Side-chain changes in an antibody Fv modelled against HisH

The starting design is an antibody Fv that sits across neighbouring helices of HisH, a subunit of imidazole glycerol phosphate synthase from Desulfitobacterium hafniense. Every structure and binding outcome here is a computed prediction, not a measurement.

Target sequence: MIGIIDYGRGNLRSVEKALWKLGYPAKVLESPAELMAVKGIILPGVGAFADAMAALEEKGWIQPLIHYAHSGMPFLGICLGMQVLFEVGEEHGEHKGLGLLPGRVVRFPAGRKIPHMGWNTLHQEKPCRLLEGIPDEAYFYFVHSYYVASEEQEILAGMSDYGVPFPALVGRDNVWGAQFHPEKSSPWGLKLLENFGKWVNEDATVSSHRS

Starting design: VH: EVKLHQSGAELVNPGASVKISCKAPGYIFNYPFVEWVKQRPGHGLEWIGEIDLRDGETNYNEKFKDKATFTADTSSNTAYMQLSSLTSDDSAVYYCAKGAFKYWGQGTTVTVSS VL: DIELTQSPSSMYASLGERVTITCKASQDLADLLNWFQQKPGKSPKTLIYHANNLADGVPSRFSGSGSGQDYSLIISSLEFEDMGIYYCLQFLQIPYTFGGGTKLELK

A model of the two together, with the target as the first chain:
């Protein structure tokens, strides 16, 4: 069972339905207590960084999500959900994120159309589970005005370019983020979601055998 | 083995309508989509569309958009397909499926008389 | 719409023979392709899901291979009960589409 976090932001049904179609049971979680019943989570989101963090705090998600990340269970942030994994967001002033990954979320520089909206390629920086079976330079769908700036090279798994290079897929241990929308990025976004589902199932099996 | 249960064969006049039911067994079968498929003799298989039993959301193949209408009864885990304005081209076996096509109904034969 | 082209459309084969049926897609499916067997008067039966995963209760002589746009169903040693029509299906995107079928008959 994969949990999809509902903190009052975004349309969560597309992600949930995509996972079911791929053969991975999924449930939209309306409260933190439901985290005990799932073996991996997806944190989605749209809109402003500050509003997302405020909604997560109002609904009591902040500490439960941080504890879940530290549990070692698979954790994937999508779009705004990737951005809130970081330390600070600069949309409408400085706002604290979840602080799970090192870096800041900053606005694209002037000179190109903002938001970055449309299909763009992902250059693979290193192998990882989420990219298994996905070709280098595969196309994914993006829509965002802010991007992650991080000096931690070890978290960068995939990079894209929109006037500046920016991280499109990041992760460390069990905590991962995709700036694109995998649920809207057929075929390779669906392959990434399948890889996440396989990871959740394999991790649950390995965890049951740990001494 | 999981089997979906479909309503029985129909013999109908041109211009009429028919409603086919598809029921999952009594034990929990959590996959929410029911798929509908048409098979004419010698013409293979055609996807008609789907319905999500949880919320009633539908997706139709454009070819069948004006022919088929899906409904569901979530309390009984039953999906329905109504075929309207029947012609001889609608004479076929109709299947339902769940679990990303892992589980199929037995088929419902619809015959449109002359 | 994603087109699936099966080859051959029909074939004769002998018992014990290795049989290969192909399905070519008009675009990359990222392995979201299933194989079905249908016997006369029966509903389709799933053989392979996600390109190469054997469905429960299906004999191990069946296997699936391929990736991208090119997929194959393989019967390592044909048995009498394997006669019927074989279909591929893509379920990457709606409308979901089937291949035209491959009729397998005993030589």
């Amino acid at each position: 069972m994969i949990g999809i976090i509902d903190y009052g932001r975004g349309n969560l049904r597309s992600v949930e339905k995509a996972l079911w179609k791929l053969g991975y049971p999924a449930k939209v979680l309306e409260s933190p207590a439901e985290l005990m019943a799932v073996k991996g989570i997806i944190l989605p989101g749209v809109g402003a960084f500050a509003d997302a963090m405020a909604a997560l705090e109002e609904k009591g998600w902040i500490q439960p999500l941080i504890h879940y990340a530290h549990s070692g269970m698979p954790f994937l942030g999508i779009c705004l959900g990737m951005q809130v994994l970081f330390e600070v967001g600069e949309e409408h002033g400085e706002h604290k994120g979840l602080g799970l990954l090192p870096g800041r979320v900053v606005r694209f520089p002037a000179g190109r159309k903002i938001p970055h909206m449309g299909w763009n390629t992902l250059h693979q920086e290193k192998p990882c589970r989420l990219l298994e079976g996905i070709p280098d330079e595969a196309y994914f769908y993006f829509v965002h005005s802010y991007y992650v700036a991080s000096e931690e090279q070890e978290i960068l798994a995939g990079m894209s370019d929109y006037g500046v290079p920016f991280p499109a897929l990041v992760g460390r241990d069990n905590v991962w983020g995709a700036q694109f929308h995998p649920e809207k990025s057929s075929p390779w976004g669906l392959k990434l979601l399948e890889n996440f589902g396989k990871w959740v199932n394999e991790d649950a099996t390995v965890s049951s055998h740990r001494s | 083995e999981v089997k979906l249960h479909q309503s029985g064969a129909e013999l109908v006049n041109p211009g009429a309508s028919v409603k086919i039911s598809c029921k999952a067994p009594g034990y929990i079968f959590n996959y929410p989509f029911v798929e509908w498929v048409k098979q004419r003799p010698g013409h293979g298989l055609e996807w008609i569309g789907e319905i999500d039993l949880r919320d009633g959301e539908t997706n139709y193949n454009e070819k069948f958009k004006d022919k088929a209408t899906f409904t569901a009864d979530t309390s009984s885990n039953t999906a329905y397909m109504q075929l309207s304005s029947l012609t001889s081209d609608d004479s076929a076996v109709y299947y339902c499926a769940k679990g990303a096509f892992k589980y199929w109904g037995q088929g419902t034969t619809v015959t449109v008389s002359s | 719409d994603i087109e699936l082209t099966q080859s051959p459309s029909s074939m004769y084969a002998s018992l014990g023979e290795r049989v290969t049926i192909t399905c070519k897609a008009s675009q990359d499916l990222a392995d979201l392709l299933n194989w079905f067997q249908q016997k006369p008067g029966k509903s389709p039966k799933t053989l392979i899901y996600h390109a190469n995963n054997l469905a429960d209760g299906v004999p191990s002589r069946f296997s699936g291979s391929g990736s991208g746009q090119d997929y194959s169903l393989i019967i390592s040693s044909l048995e009498f009960e394997d006669m019927g029509i074989y279909y591929c299906l893509q379920f990457l995107q709606i409308p979901y589409t089937f291949g035209g079928g491959t009729k397998l008959e005993l030589k």

Residues are numbered sequentially along each chain, not by an antibody scheme. Heavy-chain CDR-H1 rests on the target's Trp20, Lys17 and Lys21, while CDR-H2 forms salt bridges with its Glu16 and Lys17. The light chain reaches the target's Lys21 and Leu22 and a second helical stretch from Pro187 to Glu194. Each mutant is built on the running best and compared with it, beginning with this design.

Introduce heavy-chain Asn30Gly/Tyr31Glu/Pro32His and what you get is a large decline in predicted binding. All three original CDR-H1 residues lie against the target's Trp20, and the mutant cannot be placed reliably. Losing an aromatic ring and loosening the backbone may both matter, but their effects cannot be separated.

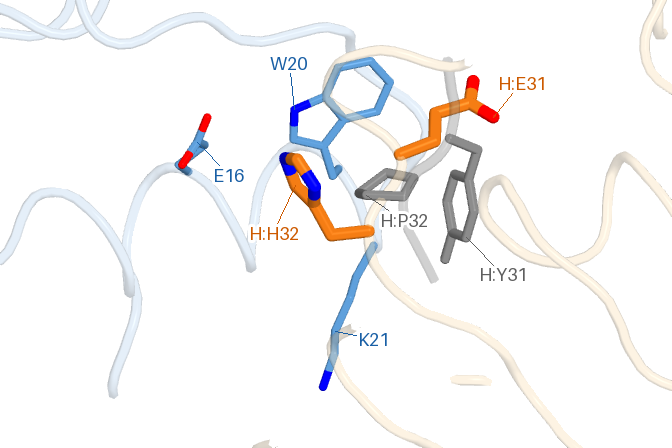
Heavy-chain Tyr31Glu and Pro32His near the target's Glu16, Trp20 and Lys21, with old side chains gray, new ones orange and target residues blue. In every panel, a dashed line is a polar contact in that particular model; some don't hold up in repeat predictions, and the text doesn't count them.

With heavy-chain Arg54Asp, the modelled grip on the target loosens sharply. This CDR-H2 arginine forms a salt bridge with the target's Glu16, although it lies near the positive Arg13 and Lys17. Aspartate gains no bridge to either and instead puts a negative charge beside Glu16, so attraction probably becomes repulsion. Heavy-chain Asn30 also leaves the target's Trp20, and new light-chain contacts do not compensate.

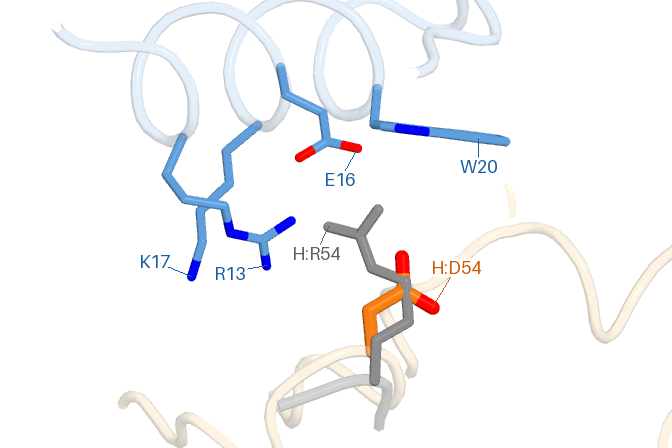
Heavy-chain Arg54Asp with the target's Arg13, Glu16, Lys17 and Trp20.

Heavy-chain Asp52Gln/Arg54Phe with light-chain Tyr96Val, set against the running best, is predicted to be far worse. The original residues supply salt bridges to the target's Lys17 and Glu16 and a hydrogen bond to its Lys21, respectively. No dependable pose emerges, plausibly because neutral replacements cannot make the bridges and valine has no hydroxyl.

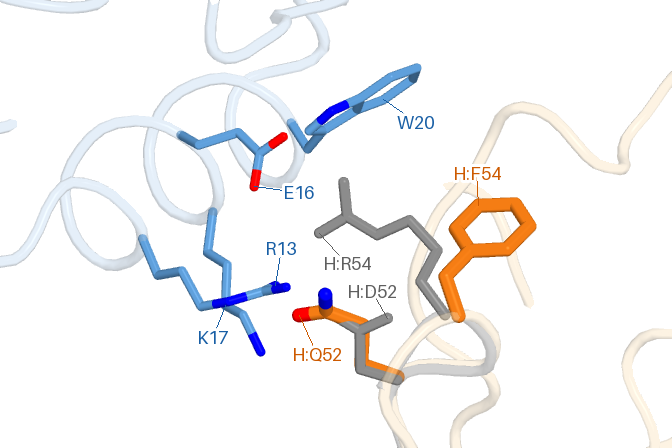
Heavy-chain Arg54Phe and Asp52Gln, laid onto the earlier design's pose, with the target's Arg13, Glu16, Lys17 and Trp20.

Make light-chain Asp28Val/Ala30Tyr/Asp31Glu and predicted binding falls steeply. In the running best, these CDR-L1 residues cover the target's Trp188 and Lys191, with light-chain Asp31 bridging to the lysine. Tyrosine may be too bulky for the alanine's place, but the mutant's position is too uncertain to check this.

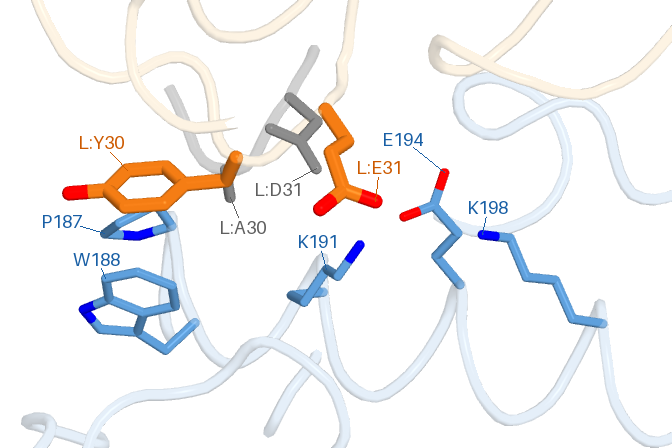
Light-chain Ala30Tyr and Asp31Glu with the target's Pro187, Trp188, Lys191, Glu194 and Lys198.

The grip of the light-chain Asp28Tyr/Tyr96Thr mutant is expected to loosen greatly. It replaces the contact with the target's Trp188 and the CDR-L3 hydrogen bond to its Lys21, and the model finds no convincing arrangement. Threonine keeps a hydroxyl but may be too short to reach the lysine.

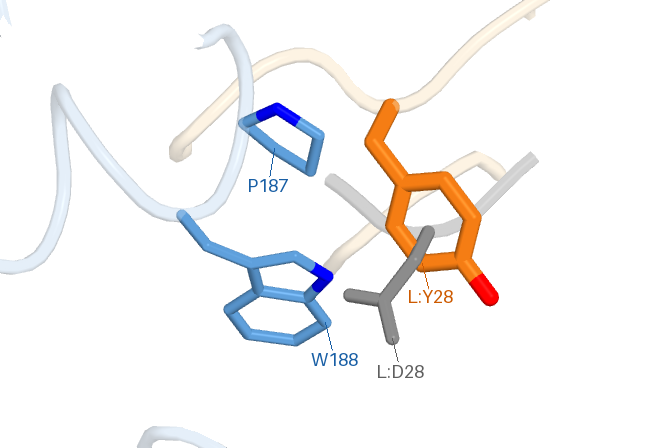
Light-chain Asp28Tyr with the target's Pro187 and Trp188.

Heavy-chain Asn30Asp with light-chain Ala30Val, compared with the running best, is predicted to bind better. The aspartate only grazes the target's Trp20, while the valine keeps the target's Lys191 and trades Trp188 for Pro187. A slightly larger hydrophobic group may fit this surface more snugly, though neither change is tested alone. Heavy-chain Pro32 shifts from the target's Trp20 to Lys17, and the target's Lys21 gains light-chain Leu32 while losing heavy-chain Phe33 and Glu50. This mutant becomes the running best.

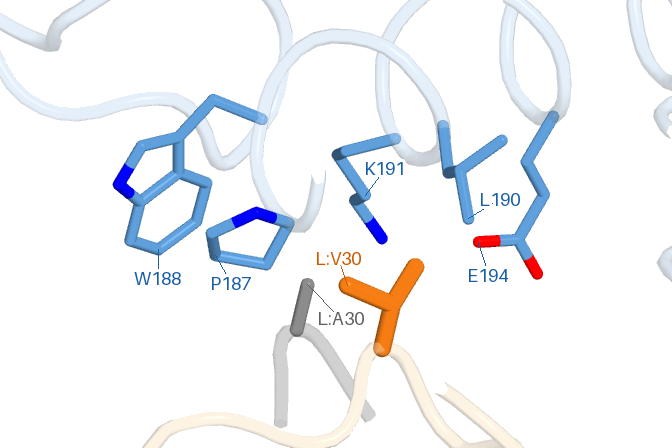
Light-chain Ala30Val with the target's Pro187, Trp188, Leu190, Lys191 and Glu194.

Bring in heavy-chain Asp52Trp with light-chain His50Leu and the result is a large predicted decline. Tryptophan spreads over the target's Glu16, Lys17 and Trp20 but gives up the salt bridge to Lys17. In CDR-L2, histidine hydrogen-bonds to the backbone of the target's Lys21 and rests on Leu22, whereas leucine only skims them. Added bulk appears not to repay the lost interactions.

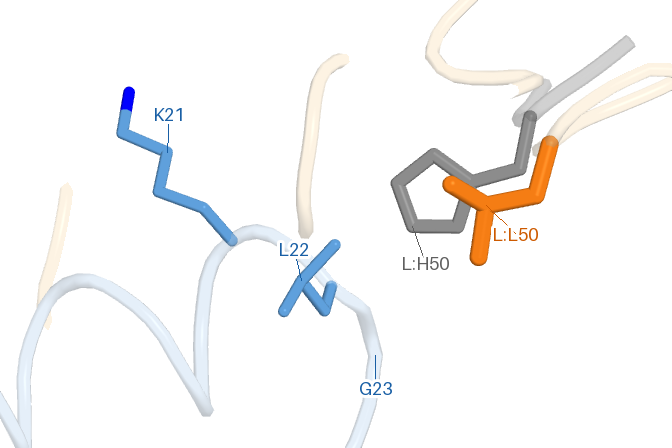
Light-chain His50Leu with the target's Lys21, Leu22 and Gly23.

With heavy-chain Arg54Glu and light-chain Val30Ala, the modelled grip loosens. Glutamate exchanges the bridge to the target's Glu16 for one to Arg13, which previously faced a like charge. Alanine keeps the target's Lys191 but loses Pro187, and light-chain Leu32 slips off the target's Lys21. The lost packing is a plausible cause, although the two changes are confounded.

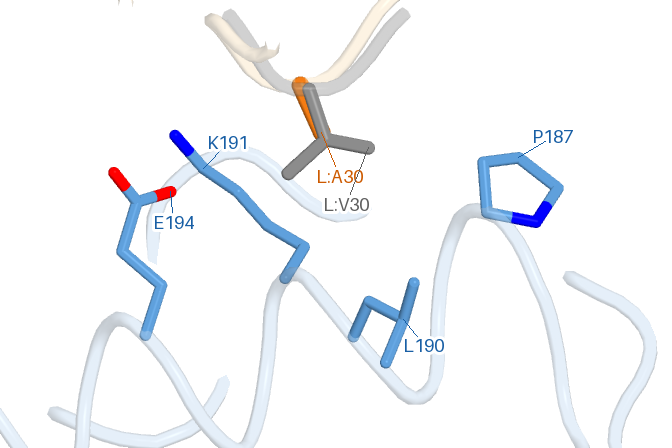
Light-chain Val30Ala with the target's Pro187, Leu190, Lys191 and Glu194.

Light-chain Tyr96Arg, measured against the running best only in the model, comes out far worse. A positive side chain replaces the hydrogen-bond partner of the target's positive Lys21, and no reliable complex is found. Together with the valine and threonine mutants, this suggests that the position needs tyrosine's combination of reach and a neutral hydroxyl.

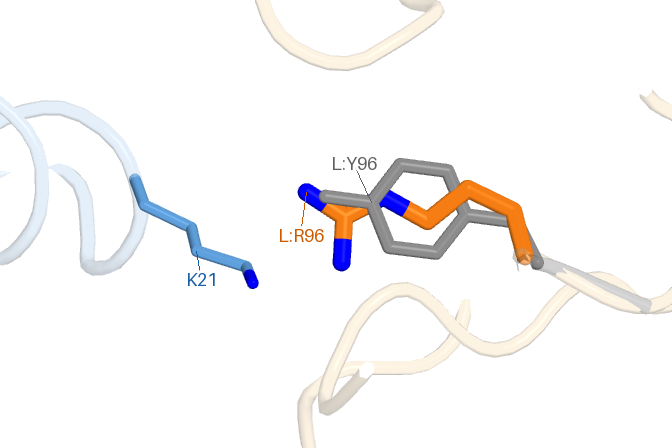
Light-chain Tyr96Arg, laid onto the earlier design's pose, with the target's Lys21.

Introduce heavy-chain Phe33Tyr with light-chain Gln93Glu and you get essentially no shift in predicted binding. Where phenylalanine just brushes the target's Lys17, tyrosine lies against it and adds a hydrogen bond. Light-chain position 93 stays at the fringe of the target's Lys21 and Ser186. The contacts do not explain why the new bond brings no net gain, and neither change is kept.

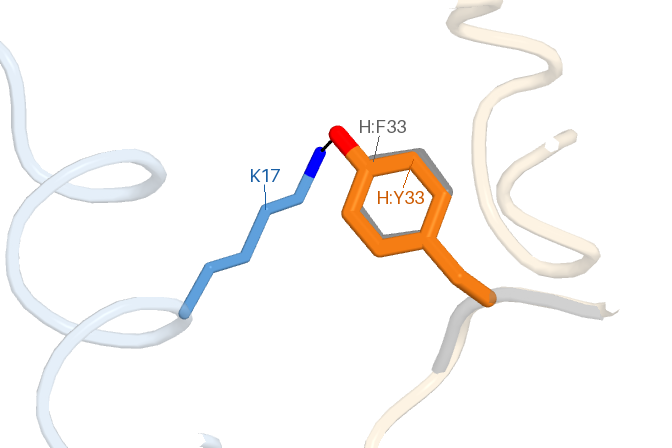
Heavy-chain Phe33Tyr with the target's Lys17.

For heavy-chain Phe33Tyr/Arg54Glu with light-chain His50Ile, the predicted grip tightens. Tyrosine again hydrogen-bonds to the target's Lys17, and glutamate again bridges to its Arg13, a partner the shorter aspartate did not engage. Isoleucine gives up histidine's backbone hydrogen bond but stays against the target's Leu22, a suitable hydrophobic neighbour. Both heavy-chain changes have appeared in mutants that did not improve, so the credit belongs to the combination, which becomes the running best.

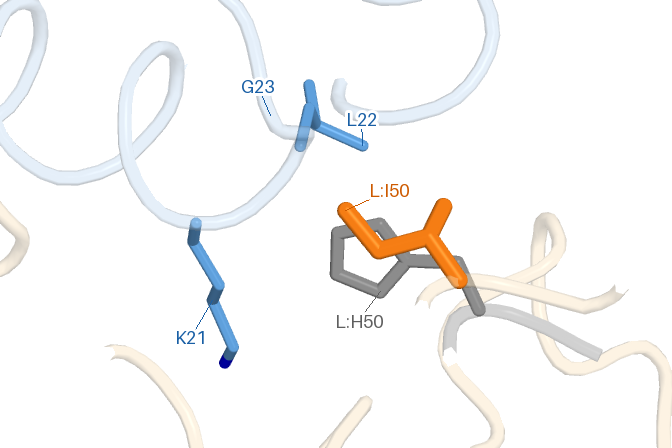
Light-chain His50Ile with the target's Lys21, Leu22 and Gly23.

Heavy-chain Tyr31Phe/Tyr33Phe/Asp55Glu, relative to the running best, is predicted to be much worse. The original tyrosines between them cover the target's Lys17, Trp20 and Lys21, and the aspartate bridges to its Arg13 and Lys17. In the mutant the antibody shifts, bringing the rings near the target's Trp119, Tyr141 and Lys184 and the glutamate to Asn11. Heavy-chain Asp52 and Glu54 lose their bridges to the target's Arg13, suggesting that even conservative changes can together unseat this polar network.

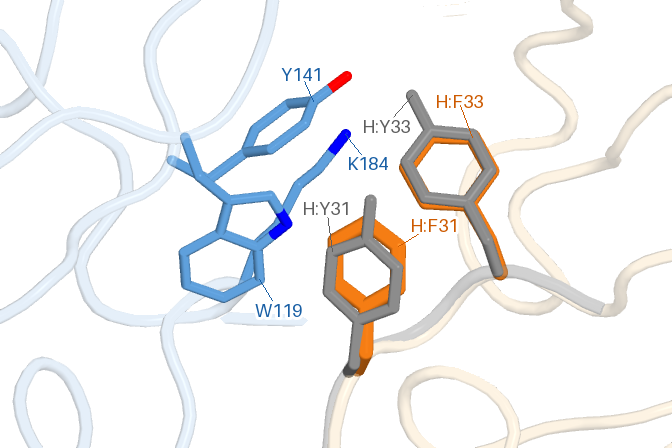
Heavy-chain Tyr31Phe and Tyr33Phe, with the old binder laid onto the new pose, near the target's Trp119, Tyr141 and Lys184.

Combine heavy-chain Tyr31Met with light-chain Leu32Gly/Leu92Val and predicted binding drops heavily. All three original residues touch the target's Lys21, and respectively also its Trp20, Leu22 and Pro187. The mutant has no trustworthy pose, perhaps because so much hydrophobic surface is removed from the centre of the site.

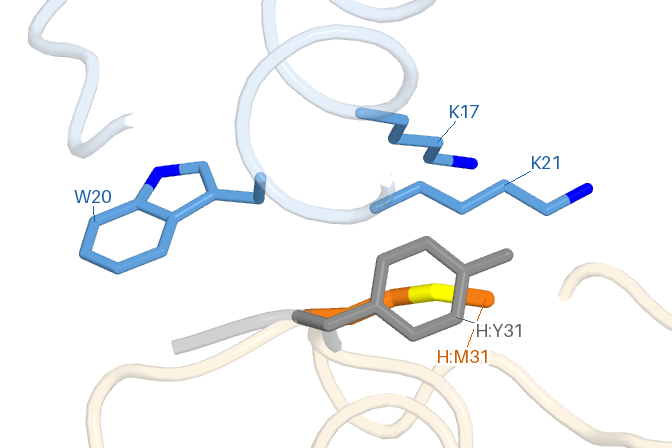
Heavy-chain Tyr31Met, laid onto the earlier design's pose, with the target's Lys17, Trp20 and Lys21.

The grip of the light-chain Val30Leu/Leu32Glu mutant loosens markedly in the model. The new leucine keeps the target's Pro187, Leu190 and Lys191 but loses Glu194. Glutamate touches the target's Lys21 without forming a salt bridge and leaves Leu22, probably a poor neighbour for a charge. Light-chain Asp28, Asp31 and Ile50 also lose contacts.

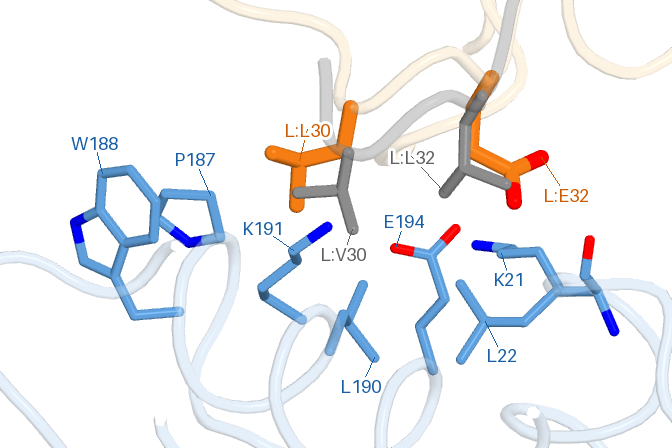
Light-chain Val30Leu and Leu32Glu with the target's Lys21, Leu22, Pro187, Trp188, Leu190, Lys191 and Glu194.

Light-chain Leu32Ile, next to the running best, is predicted to be worse. Isoleucine keeps the target's Leu22 but exchanges Lys21 for Leu190. The two isomers are similarly hydrophobic, so shape is the likely cause. Of the side chains tried here, only leucine is seen to span the target's Lys21 and Leu22.

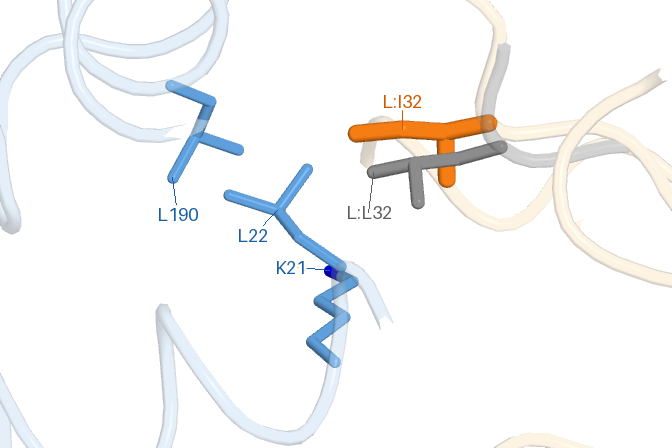
Light-chain Leu32Ile with the target's Lys21, Leu22 and Leu190.

Introduce heavy-chain Tyr33Ile/Asp52Glu with light-chain Gln93Leu and the outcome is a steep predicted decline. Isoleucine cannot supply the hydrogen bond to the target's Lys17, and the longer acid may misalign the bridges to its Arg13 and Lys17. The glutamine hardly meets the target's Ser186, making it a less likely culprit, but no credible pose is available to confirm this.

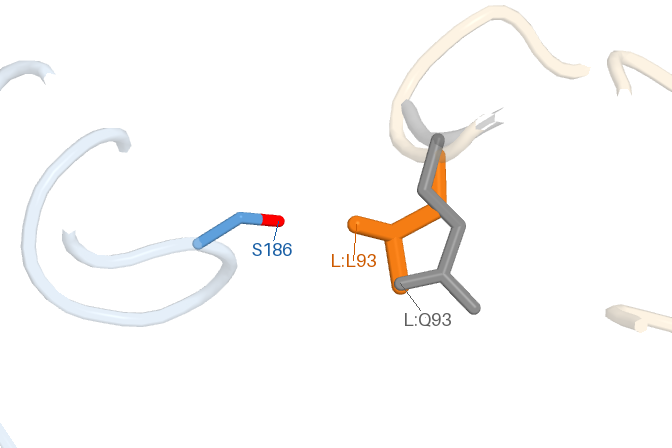
Light-chain Gln93Leu, laid onto the earlier design's pose, with the target's Ser186.

With light-chain Asp28Glu, the predicted grip tightens. Both acids rest against the target's Trp188, so the contacts do not explain the gain. The extra methylene may let the side chain lie more comfortably along the ring while keeping its charge. This change is carried forward.

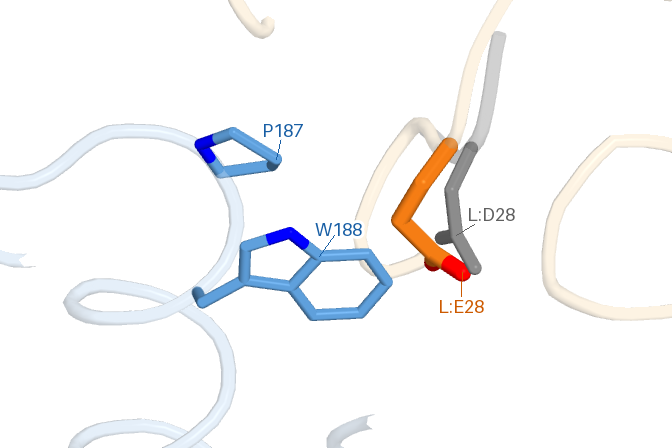
Light-chain Asp28Glu with the target's Pro187 and Trp188.

The best design overall carries heavy-chain Asn30Asp/Phe33Tyr/Arg54Glu and light-chain Asp28Glu/Ala30Val/His50Ile. It has a confidently modelled interface and is predicted to bind far better than the starting design.

Final design: VH: EVKLHQSGAELVNPGASVKISCKAPGYIFDYPYVEWVKQRPGHGLEWIGEIDLEDGETNYNEKFKDKATFTADTSSNTAYMQLSSLTSDDSAVYYCAKGAFKYWGQGTTVTVSS VL: DIELTQSPSSMYASLGERVTITCKASQELVDLLNWFQQKPGKSPKTLIYIANNLADGVPSRFSGSGSGQDYSLIISSLEFEDMGIYYCLQFLQIPYTFGGGTKLELK

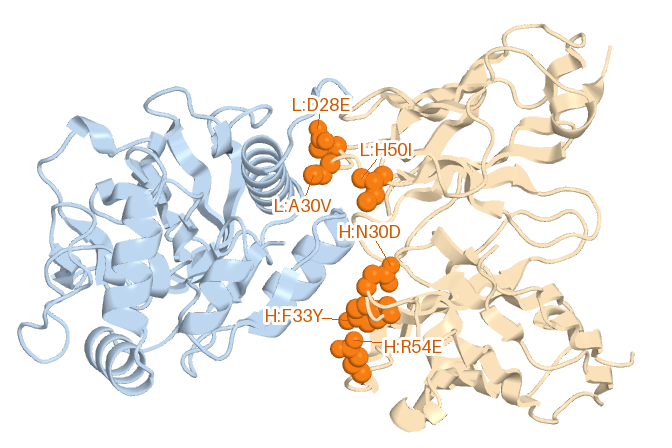
The whole final complex, with the target pale blue, the binder pale orange and side chains that differ from the start as orange spheres.

Against the target's Arg13 and Lys17, the predictions favor an acidic heavy-chain cluster of Asp52, Glu54, Asp55 and Glu57, supported by a hydrogen bond from Tyr33. Heavy-chain Tyr31 lays an aromatic ring across the target's Lys17, Trp20 and Lys21. That last lysine takes hydrogen bonds from light-chain Tyr96 and the backbones of light-chain Phe91 and Leu92. The target's Leu22 suits light-chain Leu32 and Ile50, the surface from its Pro187 to Glu194 suits a compact valine at light-chain position 30, and its Trp188 favors glutamate over aspartate at light-chain position 28.

The predictions disfavor a short acid beside the target's Glu16, a positive charge facing its Lys21, and even an isomer of light-chain Leu32. With less certainty, because the changes come in groups, they also argue against replacing heavy-chain Tyr31 or Asp52 and against larger side chains at light-chain position 30.